Mutating a nanobody against an archaeal DUF3227 protein

The target, a DUF3227 domain-containing protein from a Candidatus Bathyarchaeota archaeon, has this sequence: MNDNKNKQSFKLSEEELEKEFNNLLLEALDDSLSALGASIKEALYFHLEKLFSVKKETICNDPEKLSDGLAKIFGLGSKFIEKMIIDFVINRTGCKLSSDFQKQSFAESIQQIKRIFIMNRIAR

The binder, a nanobody, starts as: QVQLQESGGGLVQAGGSLRLSCVASGRTYRLDFAVWFRQAPGKERKFVAAIFGGVTLYAESVKGRFTISRDNAKNTVHLQMNSLKPEDTAVYYCHSVDIPRLEQYWGKGTQVTVSS

Here is the predicted structure of the unmutated complex.
């Protein structure tokens, strides 16, 4: 609401970009889970909210907690969902990670993509 | 009371094919999310392939050779394994989750042995 700015020269703060990235991550999670249908997706969000005492809108603010919750619900199958999320985020941000990123944890991968996302947008 | 049952394993020569099946039985439970894992002797279980609604994913070591699919009418998931290699020798496990009930299901596994 403070758009008295020049059309080409305004920038988002690092805090605003981080919030934008966390919203993108939530979108990635929601898209990845939608293949299960709406009822199953809502049940999963209920379990994640209960596990971490947070609302759906903030589940993705802590990628380590998200990964842990997915593992508690899906067991070893959580790795599949994590890959879908990372693929979505890479596709939307244009970030290029090396193929050996699979040696990193989910949280490490997400944090690396977030830093690249923010850095690219601060630079331009 | 949901049980997963794998079938279709066996002994096959390198270059051959096998088709694994995983069926869910017991109370009504739709097999919409299924993951195949495999475990070679003395090693950890490793991801092979997953089907998640209409989306499929494969381990790099099996891409192009294995195909996961689902038959909704029979509540069955298949793993078509072509161009088998001795490195594919393992017990293959089917895994799924009933998310509303927060229950995880594993089959007992089916042995696949690929001879040289």
């Amino acid at each position: 609401m403070n758009d008295n700015k020049n059309k080409q020269s305004f920038k988002l703060s690092e805090e605003e970009l981080e919030k934008e990235f966390n919203n993108l991550l939530l979108e990635a999670l929601d898209d990845s889970l939608s293949a299960l249908g709406a009822s199953i997706k809502e049940a999963l969000y209920f379990h994640l909210e209960k596990l971490f005492s947070v609302k759906k809108e903030t589940i993705c603010n802590d990628p380590e907690k998200l990964s842990d919750g997915l593992a508690k619900i899906f067991g070893l199958g959580s790795k599949f969902i994590e890959k879908m999320i990372i693929d979505f985020v890479i596709n939307r941000t244009g970030c290029k990670l090396s193929s050996d990123f699979q040696k990193q944890s989910f949280a490490e991968s997400i944090q690396q993509i977030k830093r690249i996302f923010i850095m690219n947008r601060i630079a331009r | 009371q949901v049980q997963l049952q794998e079938s279709g394993g066996g002994l096959v020569q390198a270059g051959g094919s096998l088709r694994l099946s995983c069926v869910a039985s017991g109370r009504t439970y739709r097999l919409d999310f299924a993951v195949w894992f495999r475990q070679a002797p003395g090693k950890e279980r490793k991801f092979v392939a997953a089907i998640f609604g209409g989306v499929t994913l494969y381990a790099e070591s099996v891409k192009g050779r294995f195909t996961i699919s689902r038959d909704n009418a029979k509540n069955t998931v298949h793993l078509q394994m072509n161009s088998l290699k001795p490195e594919d020798t393992a017990v293959y496990y089917c895994h799924s989750v009933d998310i509303p009930r927060l229950e995880q299901y594993w089959g007992k596994g089916t042995q696949v042995t690929v001879s040289s």

The site is mostly helical. It includes target residues D31, A35, L36, I40, A43, L44 and H47, and a stretch from A71 to M84 that contains F74, F80 and K83. Numbering runs sequentially along each chain, with no antibody scheme. None of these nanobodies has been made or assayed, so every structure and outcome is computed. Each design is compared with the working design, the best so far, which is initially the starting sequence.

Q: The starting nanobody has no reliable pose, so no contacts can be assigned to it. What happens with R30N/F52R/Q104E, one mutation in each of its three CDR loops?

A: The design is inferior by the score. Its placement remains uncertain, so contacts cannot explain the result.

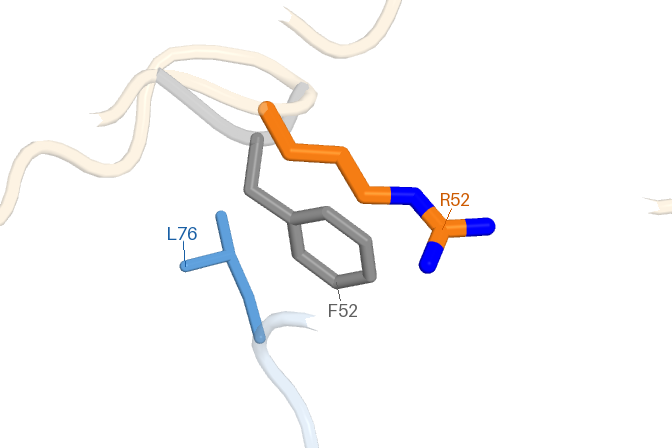
F52R near target L76, with the old binder laid onto the new pose, the old side chain gray, the new one orange and the target blue. These views use one predicted model apiece and draw its polar contacts as dashes; some don't hold up in repeat predictions, and the text doesn't count them.

Q: What about V97L, which enlarges a CDR3 side chain with no known partner?

A: It is predicted to weaken binding. Again there is no trustworthy pose from which to read a reason.

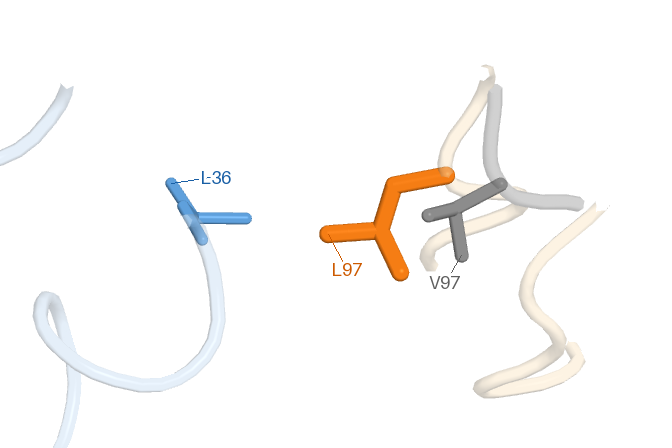
V97L near target L36, with the old binder laid onto the new pose.

Q: V55I/I99F/L102T changes one CDR2 and two CDR3 residues, all still unplaced. How does it fare?

A: It is inferior by the score. The pose stays unresolved, and the three effects cannot be separated.

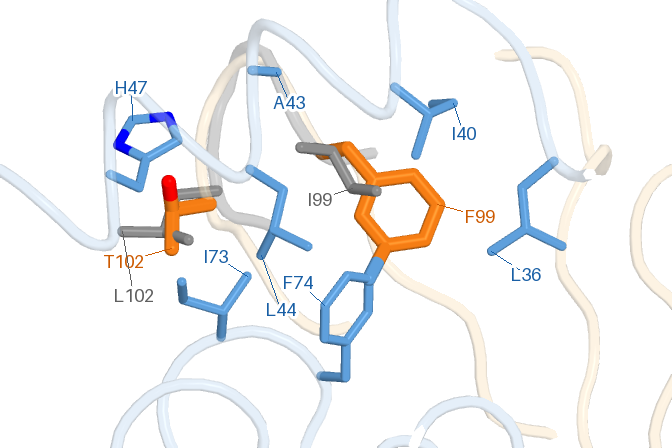
I99F/L102T with target L36, I40, H47 and F74.

Q: G53 in CDR2 has neither a side chain nor an assigned contact. What does G53L do?

A: Binding is predicted to weaken. Leucine restricts a backbone more than glycine does, but without a dependable pose that explanation is a guess.

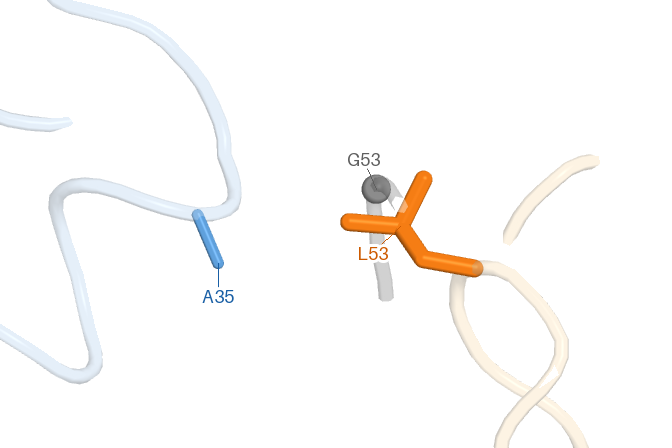
G53L beside target A35.

Q: D32 in CDR1 also lacks a known partner. What comes of D32I, which trades its charge for a branched hydrocarbon?

A: The mutation is predicted to strengthen binding, and it enters the working design. A credible pose appears, with I32 against target L36. This nonpolar spot probably accepts isoleucine more readily than aspartate, which is costly to strip of water.

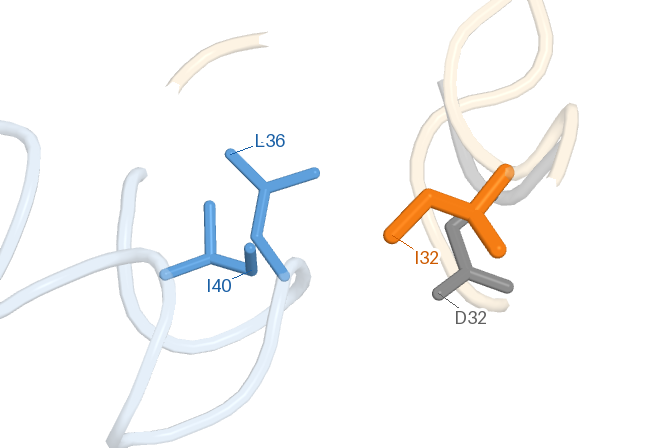
D32I with target L36 and I40.

Q: In CDR3, the backbone of P100 hydrogen-bonds to target H47. What follows from P100E?

A: The design is inferior by the score, and the pose becomes uncertain again. Proline's ring may help hold the loop in shape for that bond.

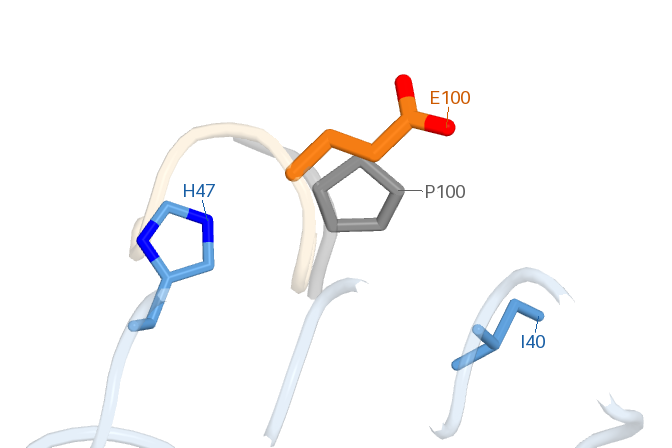
P100E with target I40 and H47.

Q: The binder's V97 rests against target F74. How does V97E compare?

A: It is predicted to weaken binding greatly, and no reliable pose survives. A carboxylate is probably a poor neighbor for that aromatic ring. Since leucine also lost ground here, size or shape may matter too.

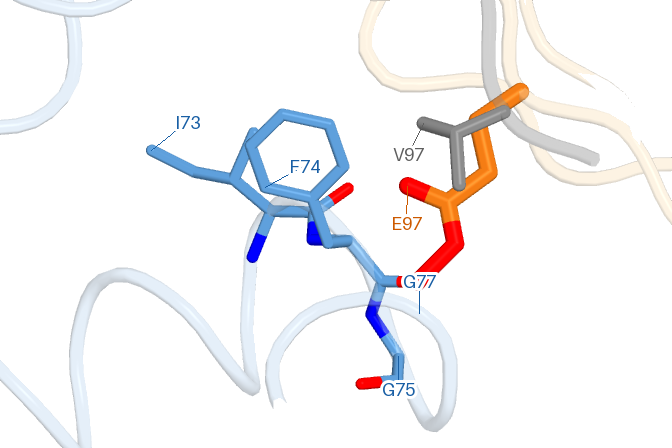
V97E with target I73, F74, G75 and G77.

Q: F33 in CDR1 lies against target F74, G77 and F80. What is the effect of F33L?

A: The score is essentially unchanged, and the working design keeps its phenylalanine. The leucine touches target L36 and F74. Elsewhere, binder F47 reaches target F80, while binder F52 leaves target S32, L33 and A35. The gains and losses may roughly cancel.

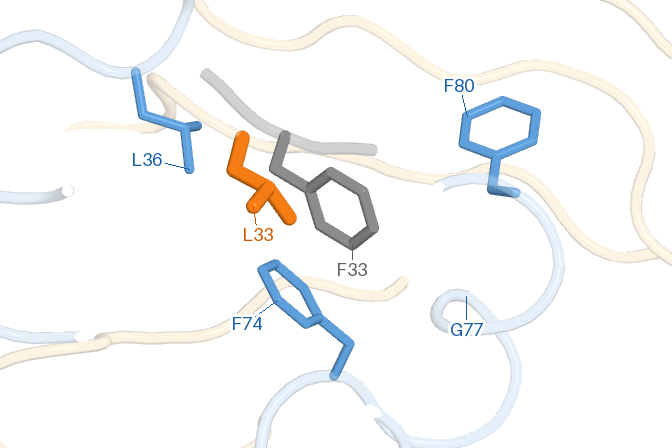
F33L with target L36, F74, G77 and F80.

Q: L57 in CDR2 leans on target F80 and K83. What happens when L57D puts a negative charge there?

A: The design is far superior by the score and becomes the working design. D57 keeps both neighbors, and the lysine's positive charge probably suits it, although this model shows no salt bridge. Binder I32 gains target A35, binder F33 gains I81, and binder V55 gains F80, while binder F52 loses S32.

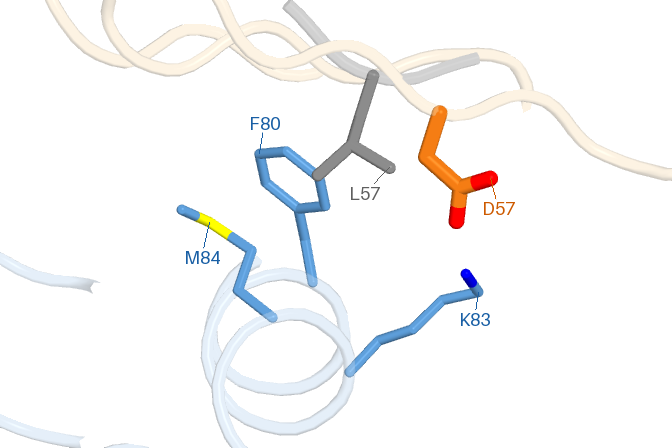
L57D with target F80, K83 and M84.

Q: The binder's I32 now touches target A35. What does I32K bring?

A: Predicted binding weakens sharply. The lysine only grazes target L36 and I40, and binder residues 33, 55 and 99 each lose a contact. With aspartate and lysine both inferior to isoleucine, this position appears to prefer a nonpolar side chain to either charge.

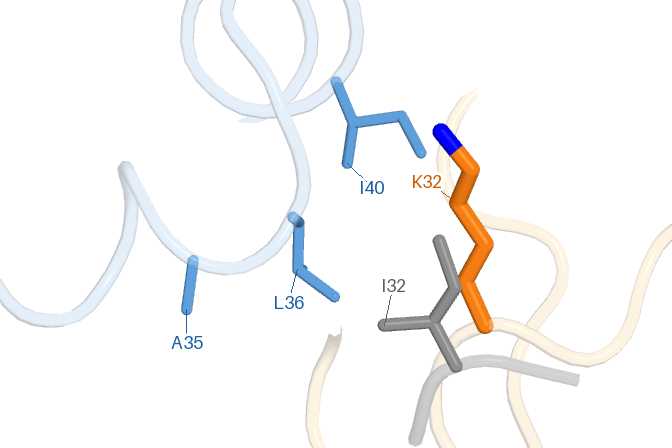
I32K with target A35, L36 and I40.

Q: I99 in CDR3 nestles among target L36, I40, L44, I73 and F74, and its backbone hydrogen-bonds to H47. How does I99V, one carbon smaller, perform?

A: It is far inferior by the score. Valine keeps most of those partners and the hydrogen bond, trading target L36 for A43. However, binder residues 32, 33 and 55 lose the contacts they gained with L57D. In this setting, the shorter side chain may change how the whole nanobody sits.

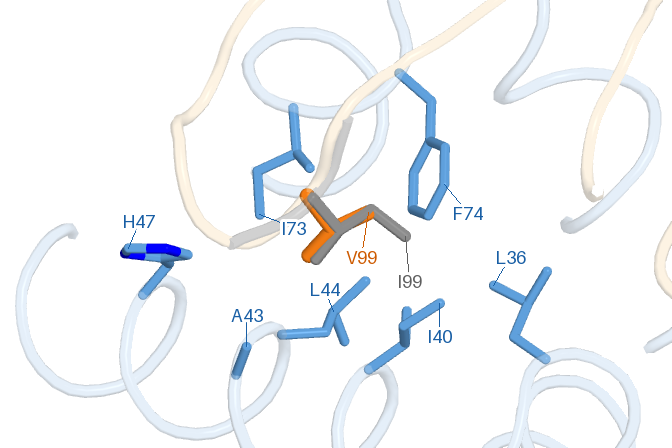
I99V with target L36, I40, A43, L44, H47, I73 and F74.

Q: The binder's D57 touches target F80 and K83. What about D57S, which is polar but uncharged?

A: A large weakening of binding is predicted. Serine touches only F80, binder I32 shifts from target A35 to L36, and binder F33 and V55 each lose a contact. Aspartate outdoes both leucine and serine, which suggests that its charge near K83 is what counts.

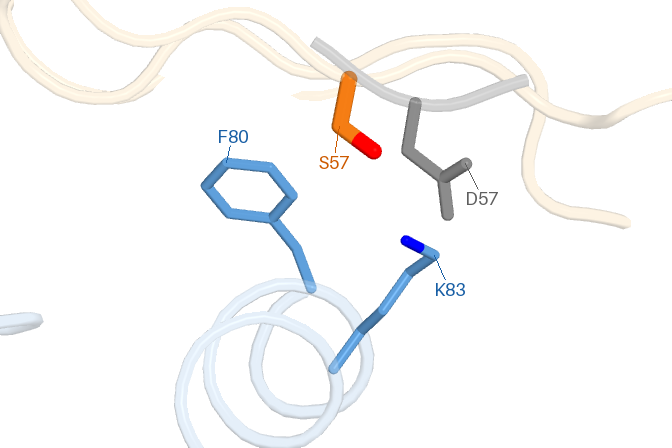
D57S with target F80 and K83.

Q: Binder I32 touches target A35, binder V97 touches F74, and binder F52 spreads across L33, A35, L36, F80, I81 and M84. What does I32L/F52I/V97E do?

A: The result is far inferior by the score. L32 meets target L36, I52 retains only L36, F80 and M84, and E97 lies against F74. The glutamate is a likely culprit, having fared badly alone, but the other mutations may contribute.

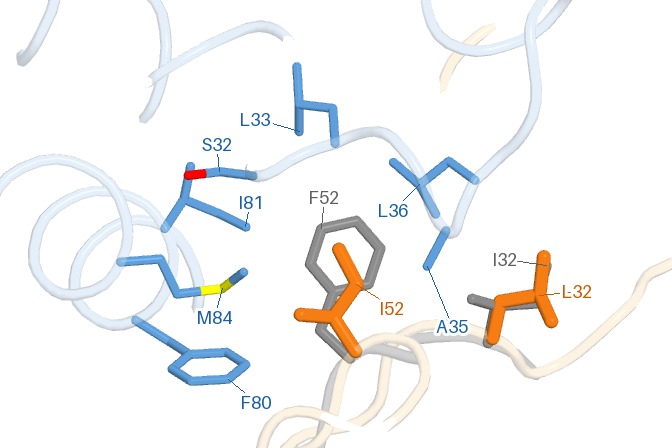
F52I/I32L with target A35, L36, F80, I81 and M84.

Q: Binder F52 has that broad footprint, V55 touches target F80 and M84, and I99 sits in the nonpolar cluster around target I40 and F74. What comes of F52A/V55R/I99V?

A: Together they are predicted to strengthen binding, and all three join the working design. A52 touches only target F80. R55 lies along target A35 and M84, and forms a salt bridge with D31 as well as a hydrogen bond to its backbone. V99 again trades target L36 for A43, while binder I32 and F33 now both touch L36.

Alanine may leave room for arginine to reach the acid, but neither mutation is tested alone. Since I99V by itself was strongly unfavorable, its partners either outweigh its cost or change what fits there.

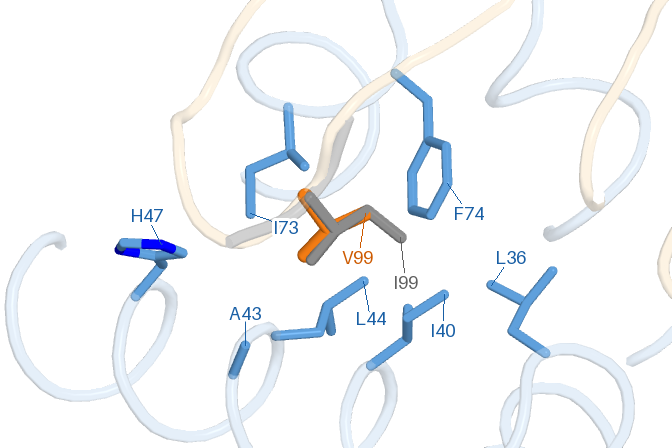
I99V with target L36, I40, A43, L44, H47, I73 and F74.

Q: Binder D57 now forms a salt bridge with target K83, P100 touches A43 and bonds to H47, and L102 in CDR3 rests on H47 and I73. How does D57L/P100I/L102A fare?

A: It is predicted to weaken binding. L57 keeps its neighbors but cannot form the salt bridge, I100 retains only the backbone bond, and A102 scarcely reaches H47. Losing the charge fits the earlier results at position 57, though the lost packing could also matter.

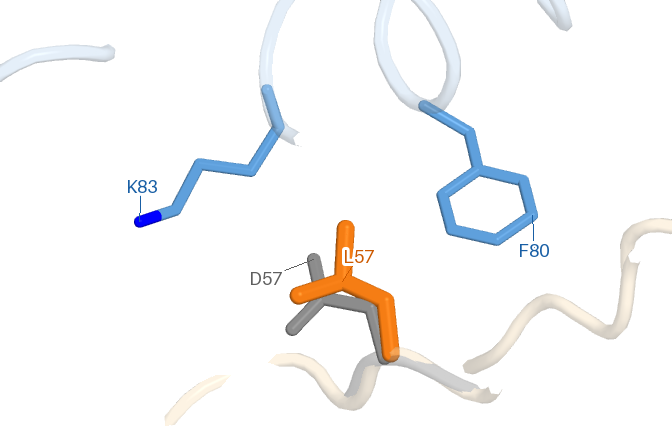
D57L with target F80 and K83.

Q: Q104 in CDR3 hydrogen-bonds to the backbone of target K72. What is the effect of Q104D?

A: By the score, it is inferior. D104 makes no lasting contact with the target. Aspartate is shorter and lacks glutamine's amide hydrogen-bond donor, which probably explains the lost link.

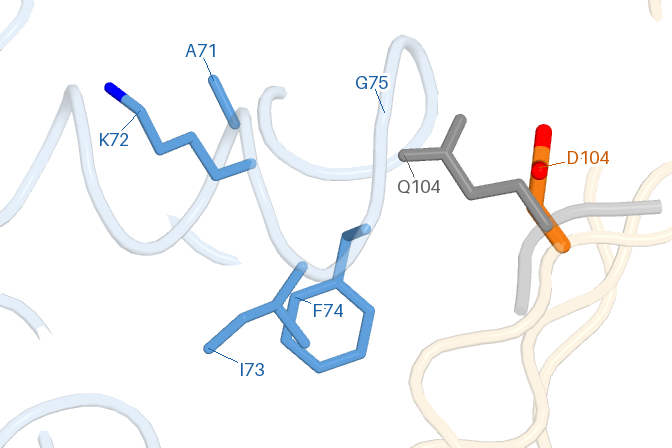
Q104D with target K72 and its neighbors from A71 to G75.

Q: Binder A52 touches target F80, V99 occupies the nonpolar cluster, and L102 rests on H47 and I73. What happens with A52M/V99N/L102Q?

A: Binding is predicted to weaken greatly. M52 reaches much of the surface that phenylalanine covered, and Q102 hydrogen-bonds to target H47 but leaves I73. N99 loses target A43, I73 and the backbone bond to H47, and binder F33 and R55 also shed contacts. A polar amide among hydrocarbons is a plausible cause, though the design does not isolate it.

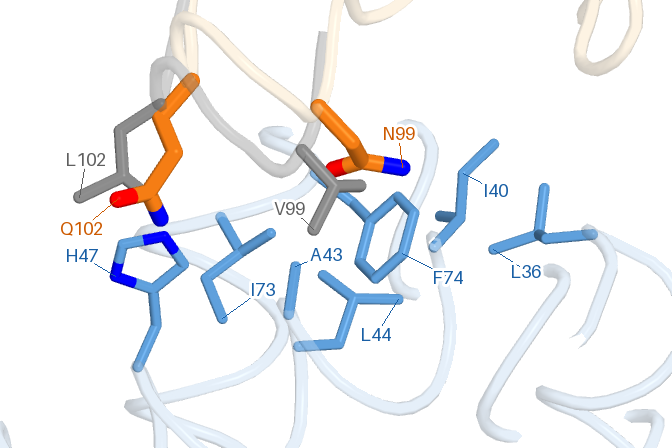
V99N/L102Q with target I40, A43, L44, H47, I73 and F74.

Q: Binder P100 and L102 both contact target H47, with A43 and I73 as their other partners, and Q104 bonds to K72. What does P100Y/L102Q/Q104M do?

A: The design is inferior by the score. Y100 touches target A43 and hydrogen-bonds to the backbone of S39, Q102 touches only H47, and M104 meets G75. The new contacts apparently do not repay the lost bonds to H47 and K72.

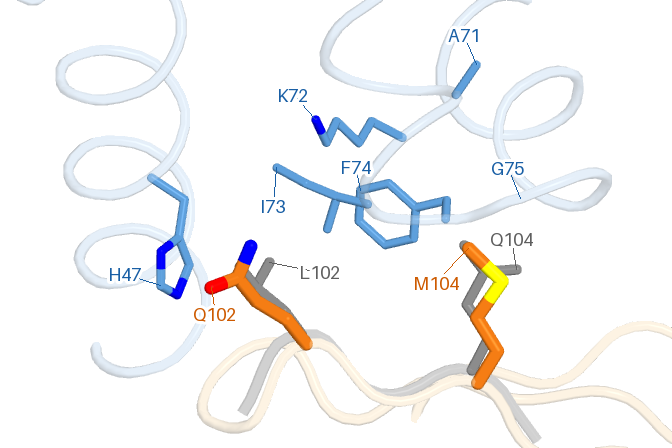
Q104M/L102Q with target H47, K72, I73 and G75.

The best design overall carries D32I/F52A/V55R/L57D/I99V. It is far superior to the start by the score, and its interface is predicted with confidence.

Its sequence is: QVQLQESGGGLVQAGGSLRLSCVASGRTYRLIFAVWFRQAPGKERKFVAAIAGGRTDYAESVKGRFTISRDNAKNTVHLQMNSLKPEDTAVYYCHSVDVPRLEQYWGKGTQVTVSS

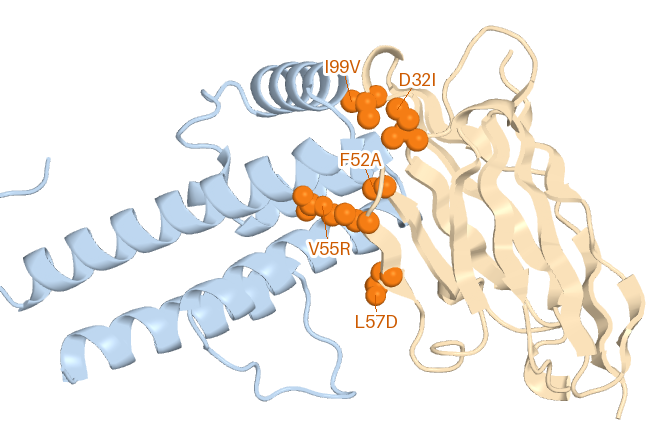
The whole final complex, with the target pale blue, the binder pale orange and the side chains that differ from the start as orange spheres.

For this target, the predictions favor a nonpolar core with complementary charges beside it. Binder I32 and F33 cover target L36, and leucine does about as well at 33 in the one comparison made. Binder V97 covers target I73 and F74, while an aliphatic residue at 99 fills the space by I40 and L44. Framework residues F37 and W106 rest on target L76.

In CDR2, the models favor aspartate at 57 facing target K83, and arginine at 55 facing D31, the latter supported only in combination with A52 and V99. In CDR3, they favor keeping P100 and L102 against target H47, and Q104 bonded to the backbone of K72.

The changes to avoid, by these predictions, are a charge at binder position 32, an acid at 97, 100 or 104, loss of the acid at 57, and probably a polar side chain at 99. Shortening residue 99 calls for care, because valine succeeds only alongside the CDR2 changes.